# An antibody Fv against a Synechococcus DUF1651 protein

A glutamate in a short helical turn was the most distinctive residue of the site, its carboxylate met by a cluster of antibody arginines. It belonged to the target, a DUF1651 domain-containing protein from an unclassified Synechococcus. All the structures and binding effects described here were computed, and none was measured.

Target sequence: MPNWDHTTQEQPLQAGRDGWLVNGDEQLLVRFSNGQSTAHGRWVVLSTYRWVRPHPPEPQSQRRMLEHNAIEAWQNMQKVGWRRCRPPVR

Starting Fv: VH: QVQLQQSGPRLVRPSQTLSLTCAISGDSITAVQNRWSWIRQSPSRGLEWLGRTLPYLLNNNYYAVSVKSRITVNPDTSRNQFTLQLNSVTPEDTALYYCARVLVTPGGTRYIDYWGQGTLVTVSS VL: QSALTQPASVSGSPGQSITISCTGTSSVNLSNKPVSWYQQHPDKAPKVLLYDVSKRPSGVSSRFSGSKSGNTASLTISGLQAEDQADYHCSSFLRGGKFVFGGGTKLTVL

The predicted pose of the binder on its target:
């Protein structure tokens, strides 16, 4: 099993802004990454991948959210089976 | 209380597109713990899952192989509803169609906790 | 060609206990998978009875119980009542978000 715990110690200000969540039961992987700042605020990009091991993640979609919505999504997704993970290299 | 209300035509001619709508009340279509599915039922195949949408992750849909080339499930978050489109229908697509909410529990297990009322769609000349 | 195998029909008398089986096929092995059960009365939508093999949602009678041994799950209805006459469907969840169903079992209360 890949080690999804204890990637570089995550700081509170990075949760929901930069990081990866995986859900094995959905066979999905989501990257949260910094987007543009606009007059409406800082945006976060959610990049969704289908991930069927041992194959590399396959891009599915992207969307963006204002930062406060992304932070909430990050927290709520973990309540329902999504887990933090290291970036899928290899 | 959560309620799923279906609408759409009950008679569709072969080669046309079957289109159904499921309106959700008592819940938000973007709730991260929920998945929104279409399921159909016929005497020959029983209950058959067709596909689901995960609107929280936009454009993230998954479909049954048997219908994958013909199906689209679209969320409409502004109206709190989702639709089924099944293209190029044949009489084999005659069935009772249900929309459904799949609940993901904190333990990660999944089950269908709400079903729409059902729409019997007949595909006939 | 259901992904899960159920008997086509079962019957029992009021007050008795009956069991409906649900067995994985070559395409679906239930040993490591969740199982849910749905009750469907004529002309009605299905209604969940059990999830995760044996857990009951709020409002479902304790007369309904479930178990799983290897590749076979079982729904047991104790104290059989006339209103239990219905179709019963087992289901499992597969990776990727796919649900599969058994062919259904018609329960007749004699």
């Amino acid at each position: 099993m890949p080690n999804w715990d204890h990637t570089t110690q995550e700081q509170p200000l990075q949760a929901g802004r930069d990081g990866w969540l995986v859900n094995g039961d959905e066979q999905l992987l989501v990257r949260f990454s910094n987007g543009q700042s606009t007059a409406h605020g800082r945006w976060v990009v959610l990049s969704t991948y289908r991930w069927v091991r041992p194959h590399p993640p396959e891009p599915q979609s992207q969307r963006r959210m204002l930062e406060h919505n992304a932070i909430e999504a990050w927290q709520n997704m973990q309540k329902v089976g999504w887990r933090r993970c290291r970036p899928p290299v290899r | 209380q959560v309620q799923l209300q279906q609408s759409g035509p009950r008679l569709v001619r072969p080669s046309q597109t079957l289109s159904l709508t499921c309106a959700i009340s008592g819940d938000s279509i973007t709730a991260v713990q929920n998945r929104w599915s279409w399921i159909r039922q016929s005497p020959s195949r029983g209950l058959e899952w067709l596909g689901r949408t995960l609107p929280y992750l936009l454009n993230n849909n998954y479909y049954a192989v048997s219908v994958k080339s013909r199906i689209t499930v679209n969320p409409d978050t502004s109206r709190n509803q989702f639709t089924l489109q099944l293209n190029s229908v044949t009489p084999e697509d005659t069935a009772l169609y249900y929309c459904a909410r799949v609940l993901v529990t904190p333990g990660g297990t999944r089950y269908i906790d709400y079903w729409g009322q059902g729409t019997l769609v007949t595909v006939s000349s | 060609q259901s992904a899960l195998t159920q008997p086509a029909s079962v019957s029992g008398s009021p007050g008795q206990s009956i069991t409906i089986s649900c067995t994985g096929t070559s395409s679906v092995n239930l040993s490591n998978k969740p199982v849910s059960w749905y009750q469907q009365h004529p002309d009605k939508a299905p209604k969940v009875l059990l999830y995760d093999v044996s857990k009951r949602p709020s409002g479902v009678s304790s007369r309904f119980s479930g178990s799983k041994s290897g590749n076979t799950a079982s729904l047991t209805i104790s104290g059989l009542q006339a209103e239990d006459q219905a179709d019963y469907h087992c289901s499992s969840f597969l990776r990727g978000g796919k649900f599969v169903f058994g062919g259904g079992t018609k329960l007749t209360v004699l």

Antibody residues carry H: or L: for the heavy or light chain, target residues have no prefix, and numbering is sequential along each chain. In the starting model that glutamate, Glu26, formed salt bridges with H:Arg35, H:Arg52 and H:Arg110. CDR-H2 lay along the strand bearing Ser61 and Arg63 and reached Val30, Met77 and Trp82, while CDR-H1 and CDR-H3 met at Val80. Each trial was made on the incumbent, the best design so far, and compared with it.

## CDR-H2 and the Ser61 strand

Trial 1 introduced H:Y56M, and predicted binding was essentially unchanged. H:Tyr56 had made a backbone hydrogen bond to Arg63 and rested against Met77, and methionine did both. In this setting a flexible nonpolar chain seemed able to stand in for the ring, but with no gain, the starting design remained the incumbent.

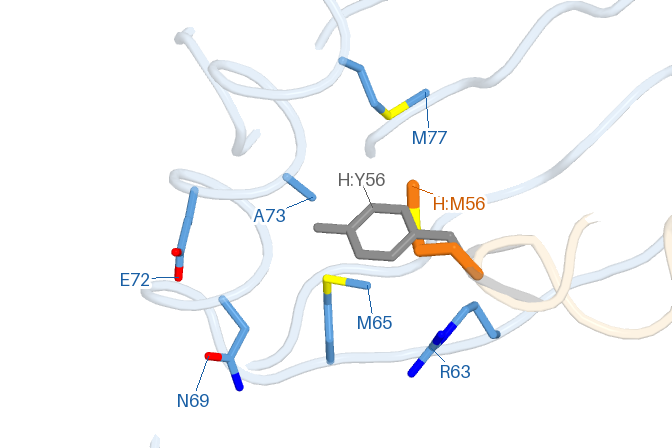
H:Y56M is shown near Arg63, Ala73 and Met77, with the old side chain gray, the new one orange and target residues blue. Only one of the repeated predictions is pictured each time, with dashes for its possible hydrogen bonds; the text goes by what most predictions agree on, which may be fewer bonds.

Trial 2 combined H:L57N, H:P106L and L:R95H, and ranked far worse. H:Leu57 had packed against Val30 and Trp82 while hydrogen bonding through its backbone to Ser61. H:Pro106 had only grazed Lys79, and L:Arg95 had bonded to the backbone of Gly24 and leaned on Gln27. The variant could not be placed reliably on the target, so its contacts were unknown. Loss of the leucine's packing was a plausible cause, though the three mutations could not be separated.

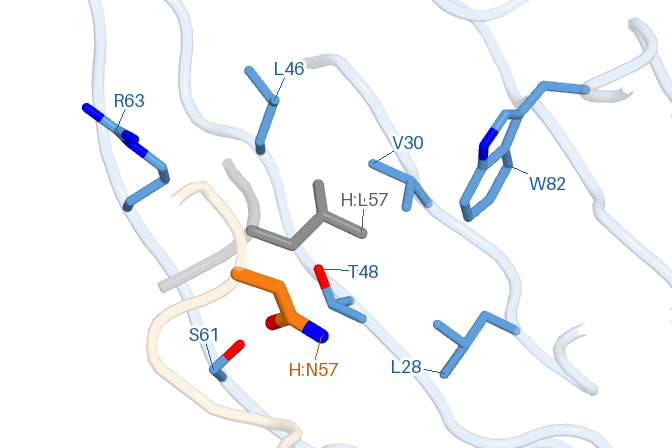
H:L57N is laid onto the earlier design's pose, among Leu28, Val30, Leu46 and Trp82.

With H:R52T, H:L58M and H:N59D, trial 3 scored about level with the incumbent and was set aside. H:Arg52 had paired with Glu26 but also sat near the like charge of Arg50, whereas threonine made no lasting contact. H:Met58 kept the backbone bond to Ser61 without the leucine's packing on Arg63, and position 59 still only brushed Ser61. Meanwhile the framework residue H:Tyr62 gained hydrogen bonds and packing with Glu26. Those contacts and the relief of repulsion may have offset the lost salt bridge.

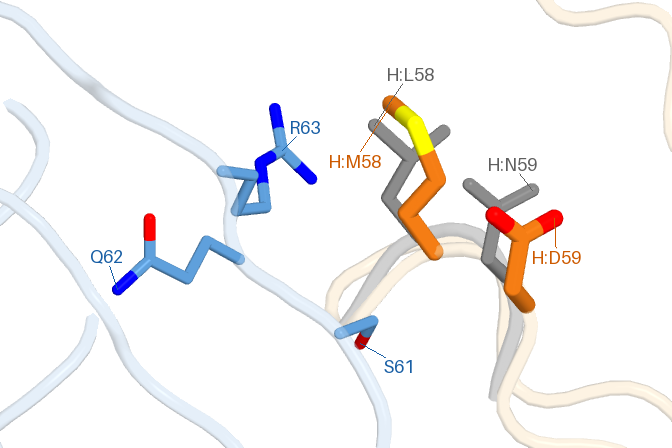
H:L58M and H:N59D appear beside Ser61, Gln62 and Arg63.

H:L58Y, in trial 4, made no appreciable difference to predicted affinity and was not kept. Tyrosine, like leucine, bonded through its backbone to Ser61 and lay against Arg63. A main-chain hydrogen bond can survive many side-chain changes, and the larger ring apparently added nothing useful.

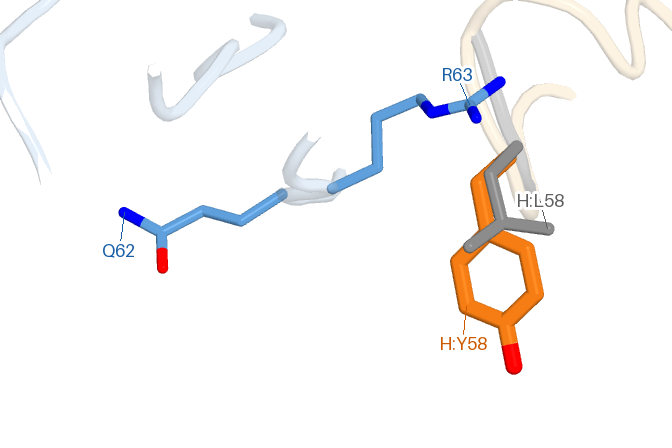
H:L58Y is drawn with Gln62 and Arg63.

## CDR-H3 at Val80

Trial 5 made H:V104P, and the modelled interaction got stronger. H:Val104 had packed against Val80, but the proline had no consistent target contact, and H:Val32 also lost its packing on Asn76. The contacts therefore did not explain the gain. Proline restricts the backbone and might have favored a useful loop shape, although that was conjecture. This variant became the incumbent.

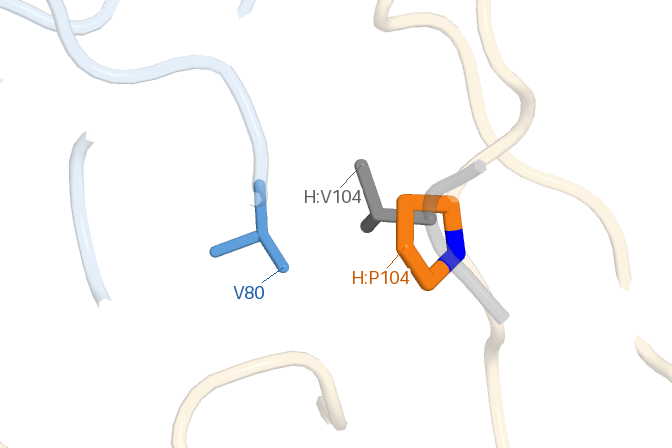
H:V104P is shown next to Val80.

## CDR-H2 between the strands and the Met77 helix

In trial 6, H:Y56M on the new incumbent ranked far worse. Here H:Tyr56 had packed against Ala73 as well as Met77, alongside its backbone bond to Arg63, and the methionine variant had no dependable docked arrangement. The same mutation had been neutral with valine at H:104, which suggested that the proline-containing design relied more on the tyrosine ring.

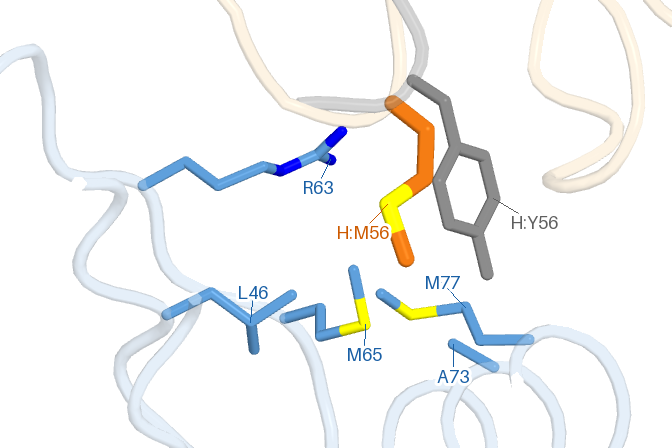
H:Y56M is seen with Leu46, Arg63, Met65, Ala73 and Met77.

Trial 7 brought together H:L57D, H:N60Q and L:R95N, and predicted binding was much weaker. In the incumbent, H:Leu57 sat against Val30 and Trp82, H:Asn60 lightly touched Leu28, Thr48, Gln60 and Ser61, and L:Arg95 engaged Gly24 and Gln27. No trustworthy complex emerged for the variant. Stripping water from an aspartate to seat it on a nonpolar surface would be costly, but the other mutations could also have contributed.

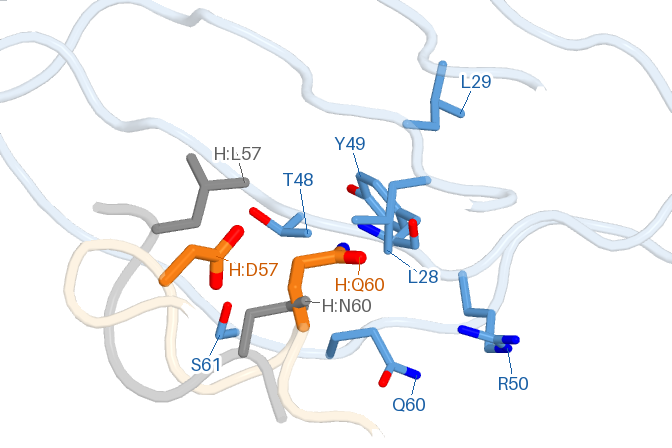
H:L57D and H:N60Q are superimposed on the earlier design's pose, near Leu28, Thr48, Gln60 and Ser61.

The single mutation H:N60W in trial 8 scored far below the incumbent. The asparagine's contacts with Leu28, Thr48, Gln60 and Ser61 had all been glancing, yet with tryptophan the binding geometry became uncertain. A small residue with light contacts on several sides may have little spare room, and the indole was probably too bulky for this space.

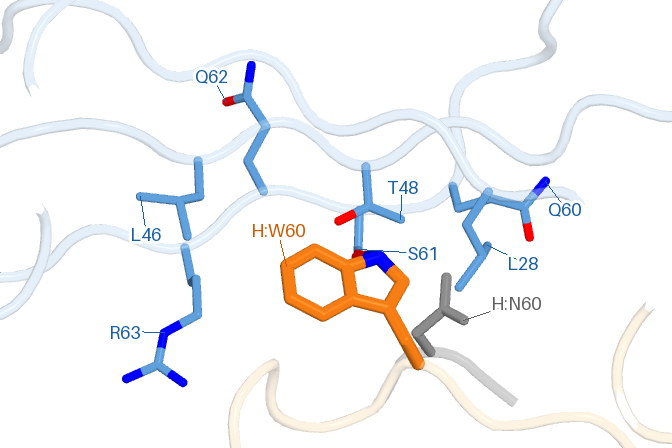
H:N60W is displayed with Leu28, Thr48, Gln60 and Ser61.

Trial 9 tested H:L57N alone, and predicted affinity was far lower. The leucine had supplied packing on Val30 and Trp82 and a backbone bond to Ser61; with asparagine, the Fv found no well-defined position. This mutation was thus sufficient for a large loss, at least on this incumbent. Asparagine is close to leucine in size, but its flat, polar amide presumably could not reproduce the fit of the branched hydrocarbon.

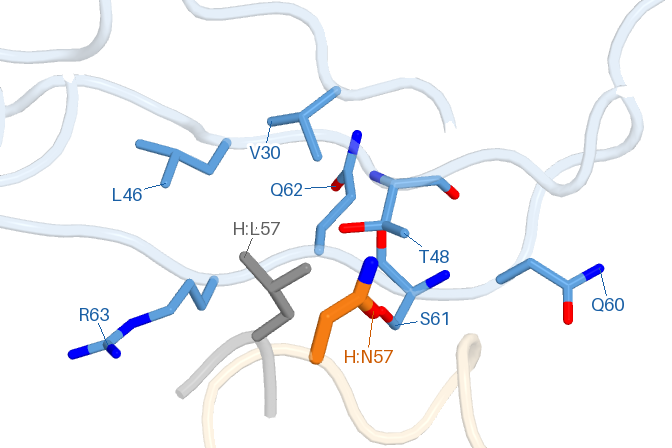
H:L57N is overlaid on the earlier design's pose, with Val30, Leu46, Thr48 and Ser61 around it.

H:L57Q followed in trial 10 and also ranked far worse. Again the model was too uncertain to show what replaced the leucine's contacts with Val30, Trp82 and Ser61. An extra methylene did not rescue the amide, consistent with a site that suited both the shape and the nonpolar surface of leucine.

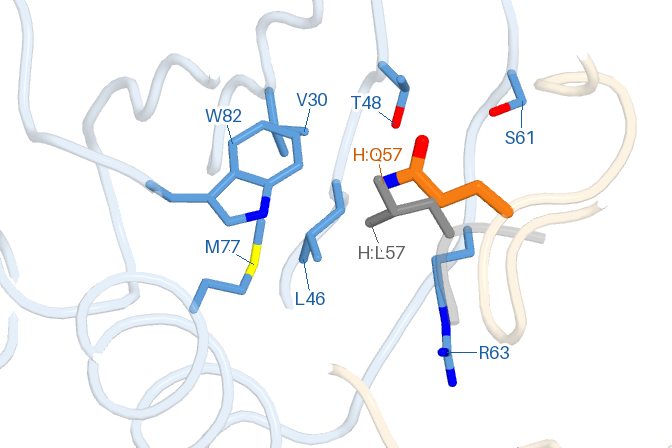
H:L57Q is placed on the earlier design's pose beside Val30, Met77 and Trp82.

Trial 11 carried H:Y56R, H:L58Y and L:G96N, and the modelled interaction got much weaker. Beforehand, H:Tyr56 had lain against Ala73 and Met77, H:Leu58 against Arg63, and L:Gly96 had shared a main-chain hydrogen bond with Asp25. The variant gave no reliable structure to compare. Arginine might have been repelled by Arg63, or replacing glycine might have strained CDR-L3, but neither effect was isolated.

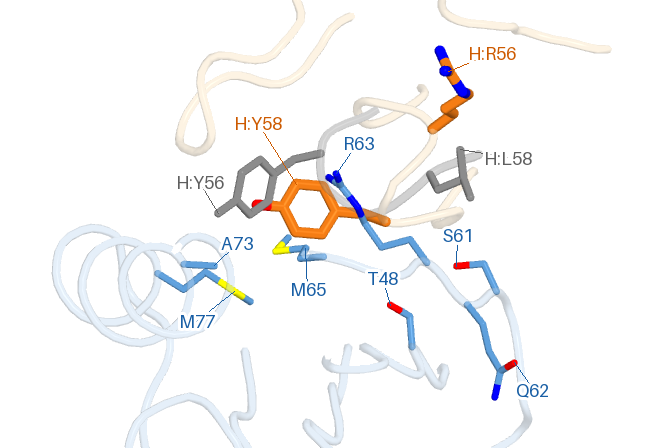
H:Y56R and H:L58Y are mapped onto the earlier design's pose, alongside Ser61, Arg63, Ala73 and Met77.

## The acidic turn at Asp25 and Glu26

For trial 12 the mutations were H:G107S, H:T109R and L:F93Y, and the variant scored far below the incumbent. All three original residues had skimmed Asp25, with L:Phe93 also just reaching Glu26. An added arginine near these acids might have looked attractive, yet the variant could not be docked with confidence. Such faint contacts offered little explanation, and crowding or altered loop shape remained possibilities. The incumbent still carried only H:V104P.

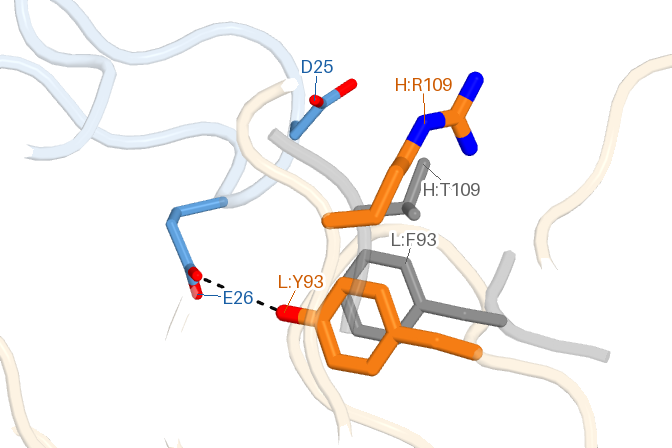
L:F93Y and H:T109R are shown with Asp25 and Glu26.

Trial 13 introduced H:R110Y, and predicted affinity was higher. H:Arg110 had packed against Glu26 and formed a salt bridge with it. Tyrosine kept the packing and hydrogen bonded to both Glu26 and Asn23, while L:Phe93 gained packing on Asp25. With H:Arg35 and H:Arg52 already available to the glutamate, a further positive charge may have been worth less than a neutral ring with a well-placed hydroxyl. H:R110Y joined H:V104P in the incumbent.

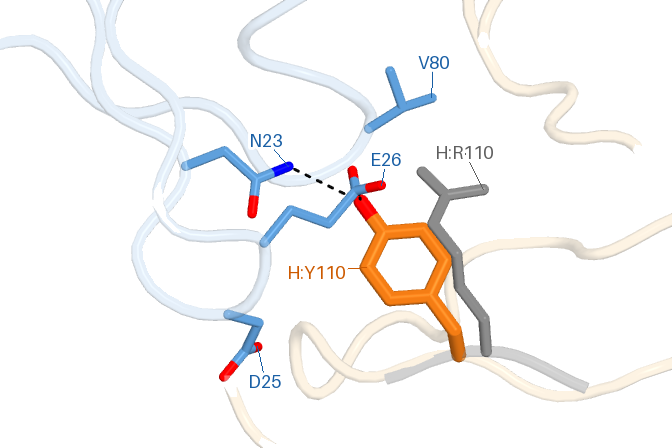
H:R110Y is pictured among Asn23, Asp25, Glu26 and Val80.

## CDR-H2 at Met77, Trp82 and Arg63

When trial 14 applied H:Y56M to this incumbent, predicted binding was far weaker. Methionine preserved the backbone bond to Arg63 but lost the tyrosine's packing on Met77. Elsewhere, H:Val32 exchanged Val80 for Asn76, and H:Asn60 gained a hydrogen bond to Gln60. The interface appeared to have shifted, with new contacts that did not make up for those lost. As in trial 6, the methionine fared poorly in a design containing H:Pro104.

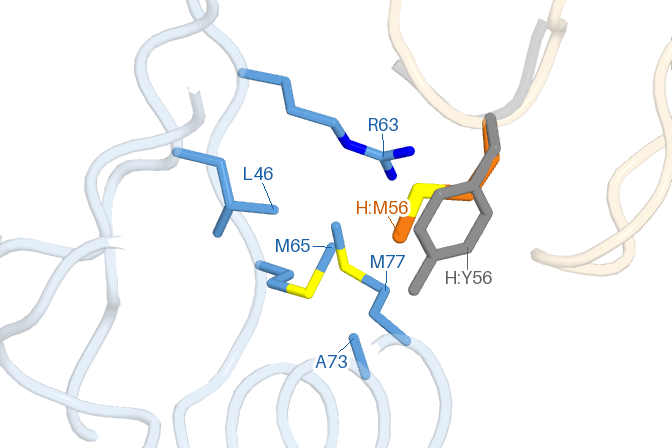
H:Y56M is viewed against Arg63, Met65, Ala73 and Met77.

Trial 15, H:L57M, ranked far worse than the incumbent. Leucine had again been seated on Val30 and Trp82 with its backbone bonded to Ser61, and the replacement left the complex without a convincing orientation. Because methionine is also nonpolar, hydrophobicity alone seemed insufficient. Taken with the asparagine and glutamine results, this pointed to a need for leucine's compact, branched shape as well.

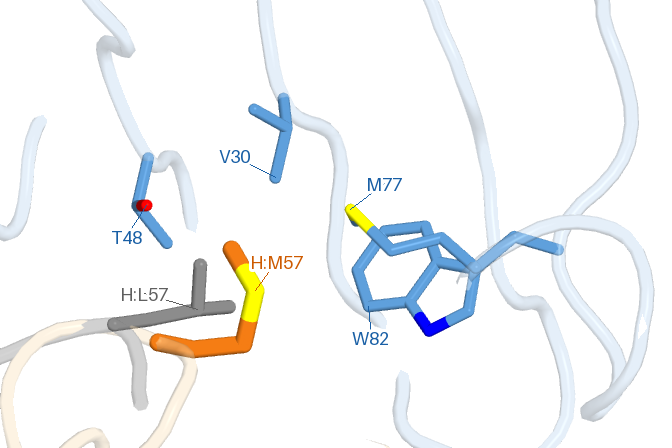
H:L57M is drawn among Val30, Thr48, Met77 and Trp82.

Trial 16 combined H:L54F, H:Y56M and H:P104V, and scored above the incumbent. H:Leu54 had brushed Leu28, whereas phenylalanine lightly touched Trp82. H:Met56 retained both the backbone bond to Arg63 and the packing on Met77. The restored valine lay against Val80, as the proline had also done in the latest incumbent. H:Asn59 gained a backbone hydrogen bond to Gln60, and H:Asn60 bonded to that residue too. H:Val32 moved its packing from Val80 to Asn76, and L:Phe93 lost its packing on Asp25.

The contrast with trial 14 showed that H:Phe54, H:Val104 or both changed how a design with H:Met56 fared. Methionine had also kept its Met77 contact alongside valine in trial 1, hinting at coupling between H:56 and H:104. No single mutation could be credited with the gain, and all three were carried forward.

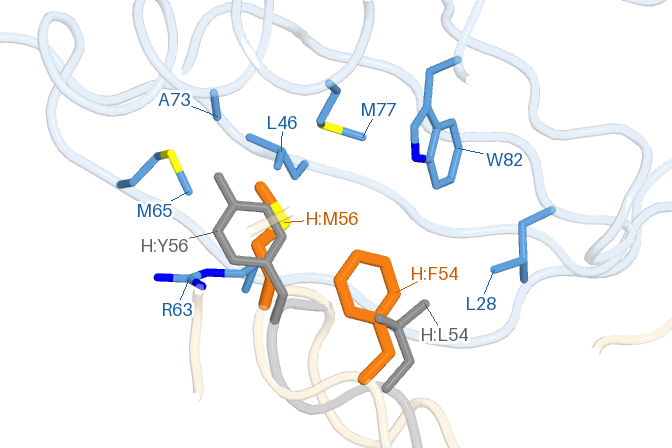
H:Y56M and H:L54F appear with Leu28, Arg63, Met77 and Trp82.

In trial 17, H:L58Y left the ranking about where it was, and the incumbent stayed. Both leucine and tyrosine made backbone hydrogen bonds to Gln60 and Ser61 and rested on Arg63. As in trial 4, this position seemed to contribute mainly through its main chain.

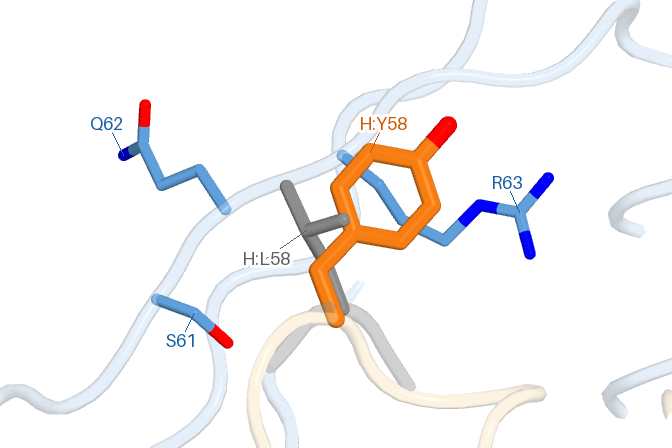
H:L58Y is shown alongside Ser61, Gln62 and Arg63.

## The interface as a whole

The best design was the variant from trial 16, which ranked far better than the start and had a confidently predicted interface. With H:104 back to valine, it differed from the start by H:L54F, H:Y56M and H:R110Y.

Final Fv: VH: QVQLQQSGPRLVRPSQTLSLTCAISGDSITAVQNRWSWIRQSPSRGLEWLGRTFPMLLNNNYYAVSVKSRITVNPDTSRNQFTLQLNSVTPEDTALYYCARVLVTPGGTYYIDYWGQGTLVTVSS VL: QSALTQPASVSGSPGQSITISCTGTSSVNLSNKPVSWYQQHPDKAPKVLLYDVSKRPSGVSSRFSGSKSGNTASLTISGLQAEDQADYHCSSFLRGGKFVFGGGTKLTVL

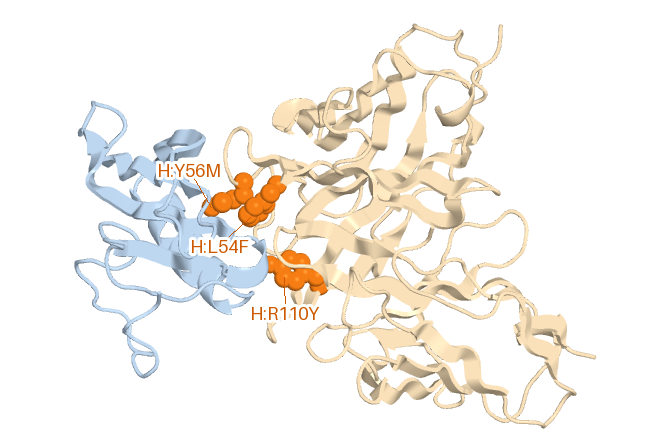
The whole final complex is shown with the target pale blue, the binder pale orange and the side chains that differ from the start as orange spheres.

The predictions favored a binder that set H:Leu57 against Val30 and Trp82 and ran the neighboring CDR-H2 backbone along Gln60, Ser61 and Arg63. H:58 accepted leucine or tyrosine, while the small, polar asparagine suited H:60. H:56 appeared to need a side chain that stayed in contact with Met77: tyrosine did so across backgrounds, and methionine only in designs with H:Val104. H:Val32, H:Gln33 and H:Val104 covered the adjoining surface from Asn76 to Val80.

At the acidic turn, the preferred model held Glu26 with H:Arg35 and H:Arg52, used a hydrogen-bonding tyrosine at H:110 to reach Asn23 as well, and kept L:Gly96 bonded to the backbone of Asp25. The predictions argued against polar or unbranched replacements for H:Leu57, a bulky ring at H:60, and pairing H:Met56 with H:Pro104.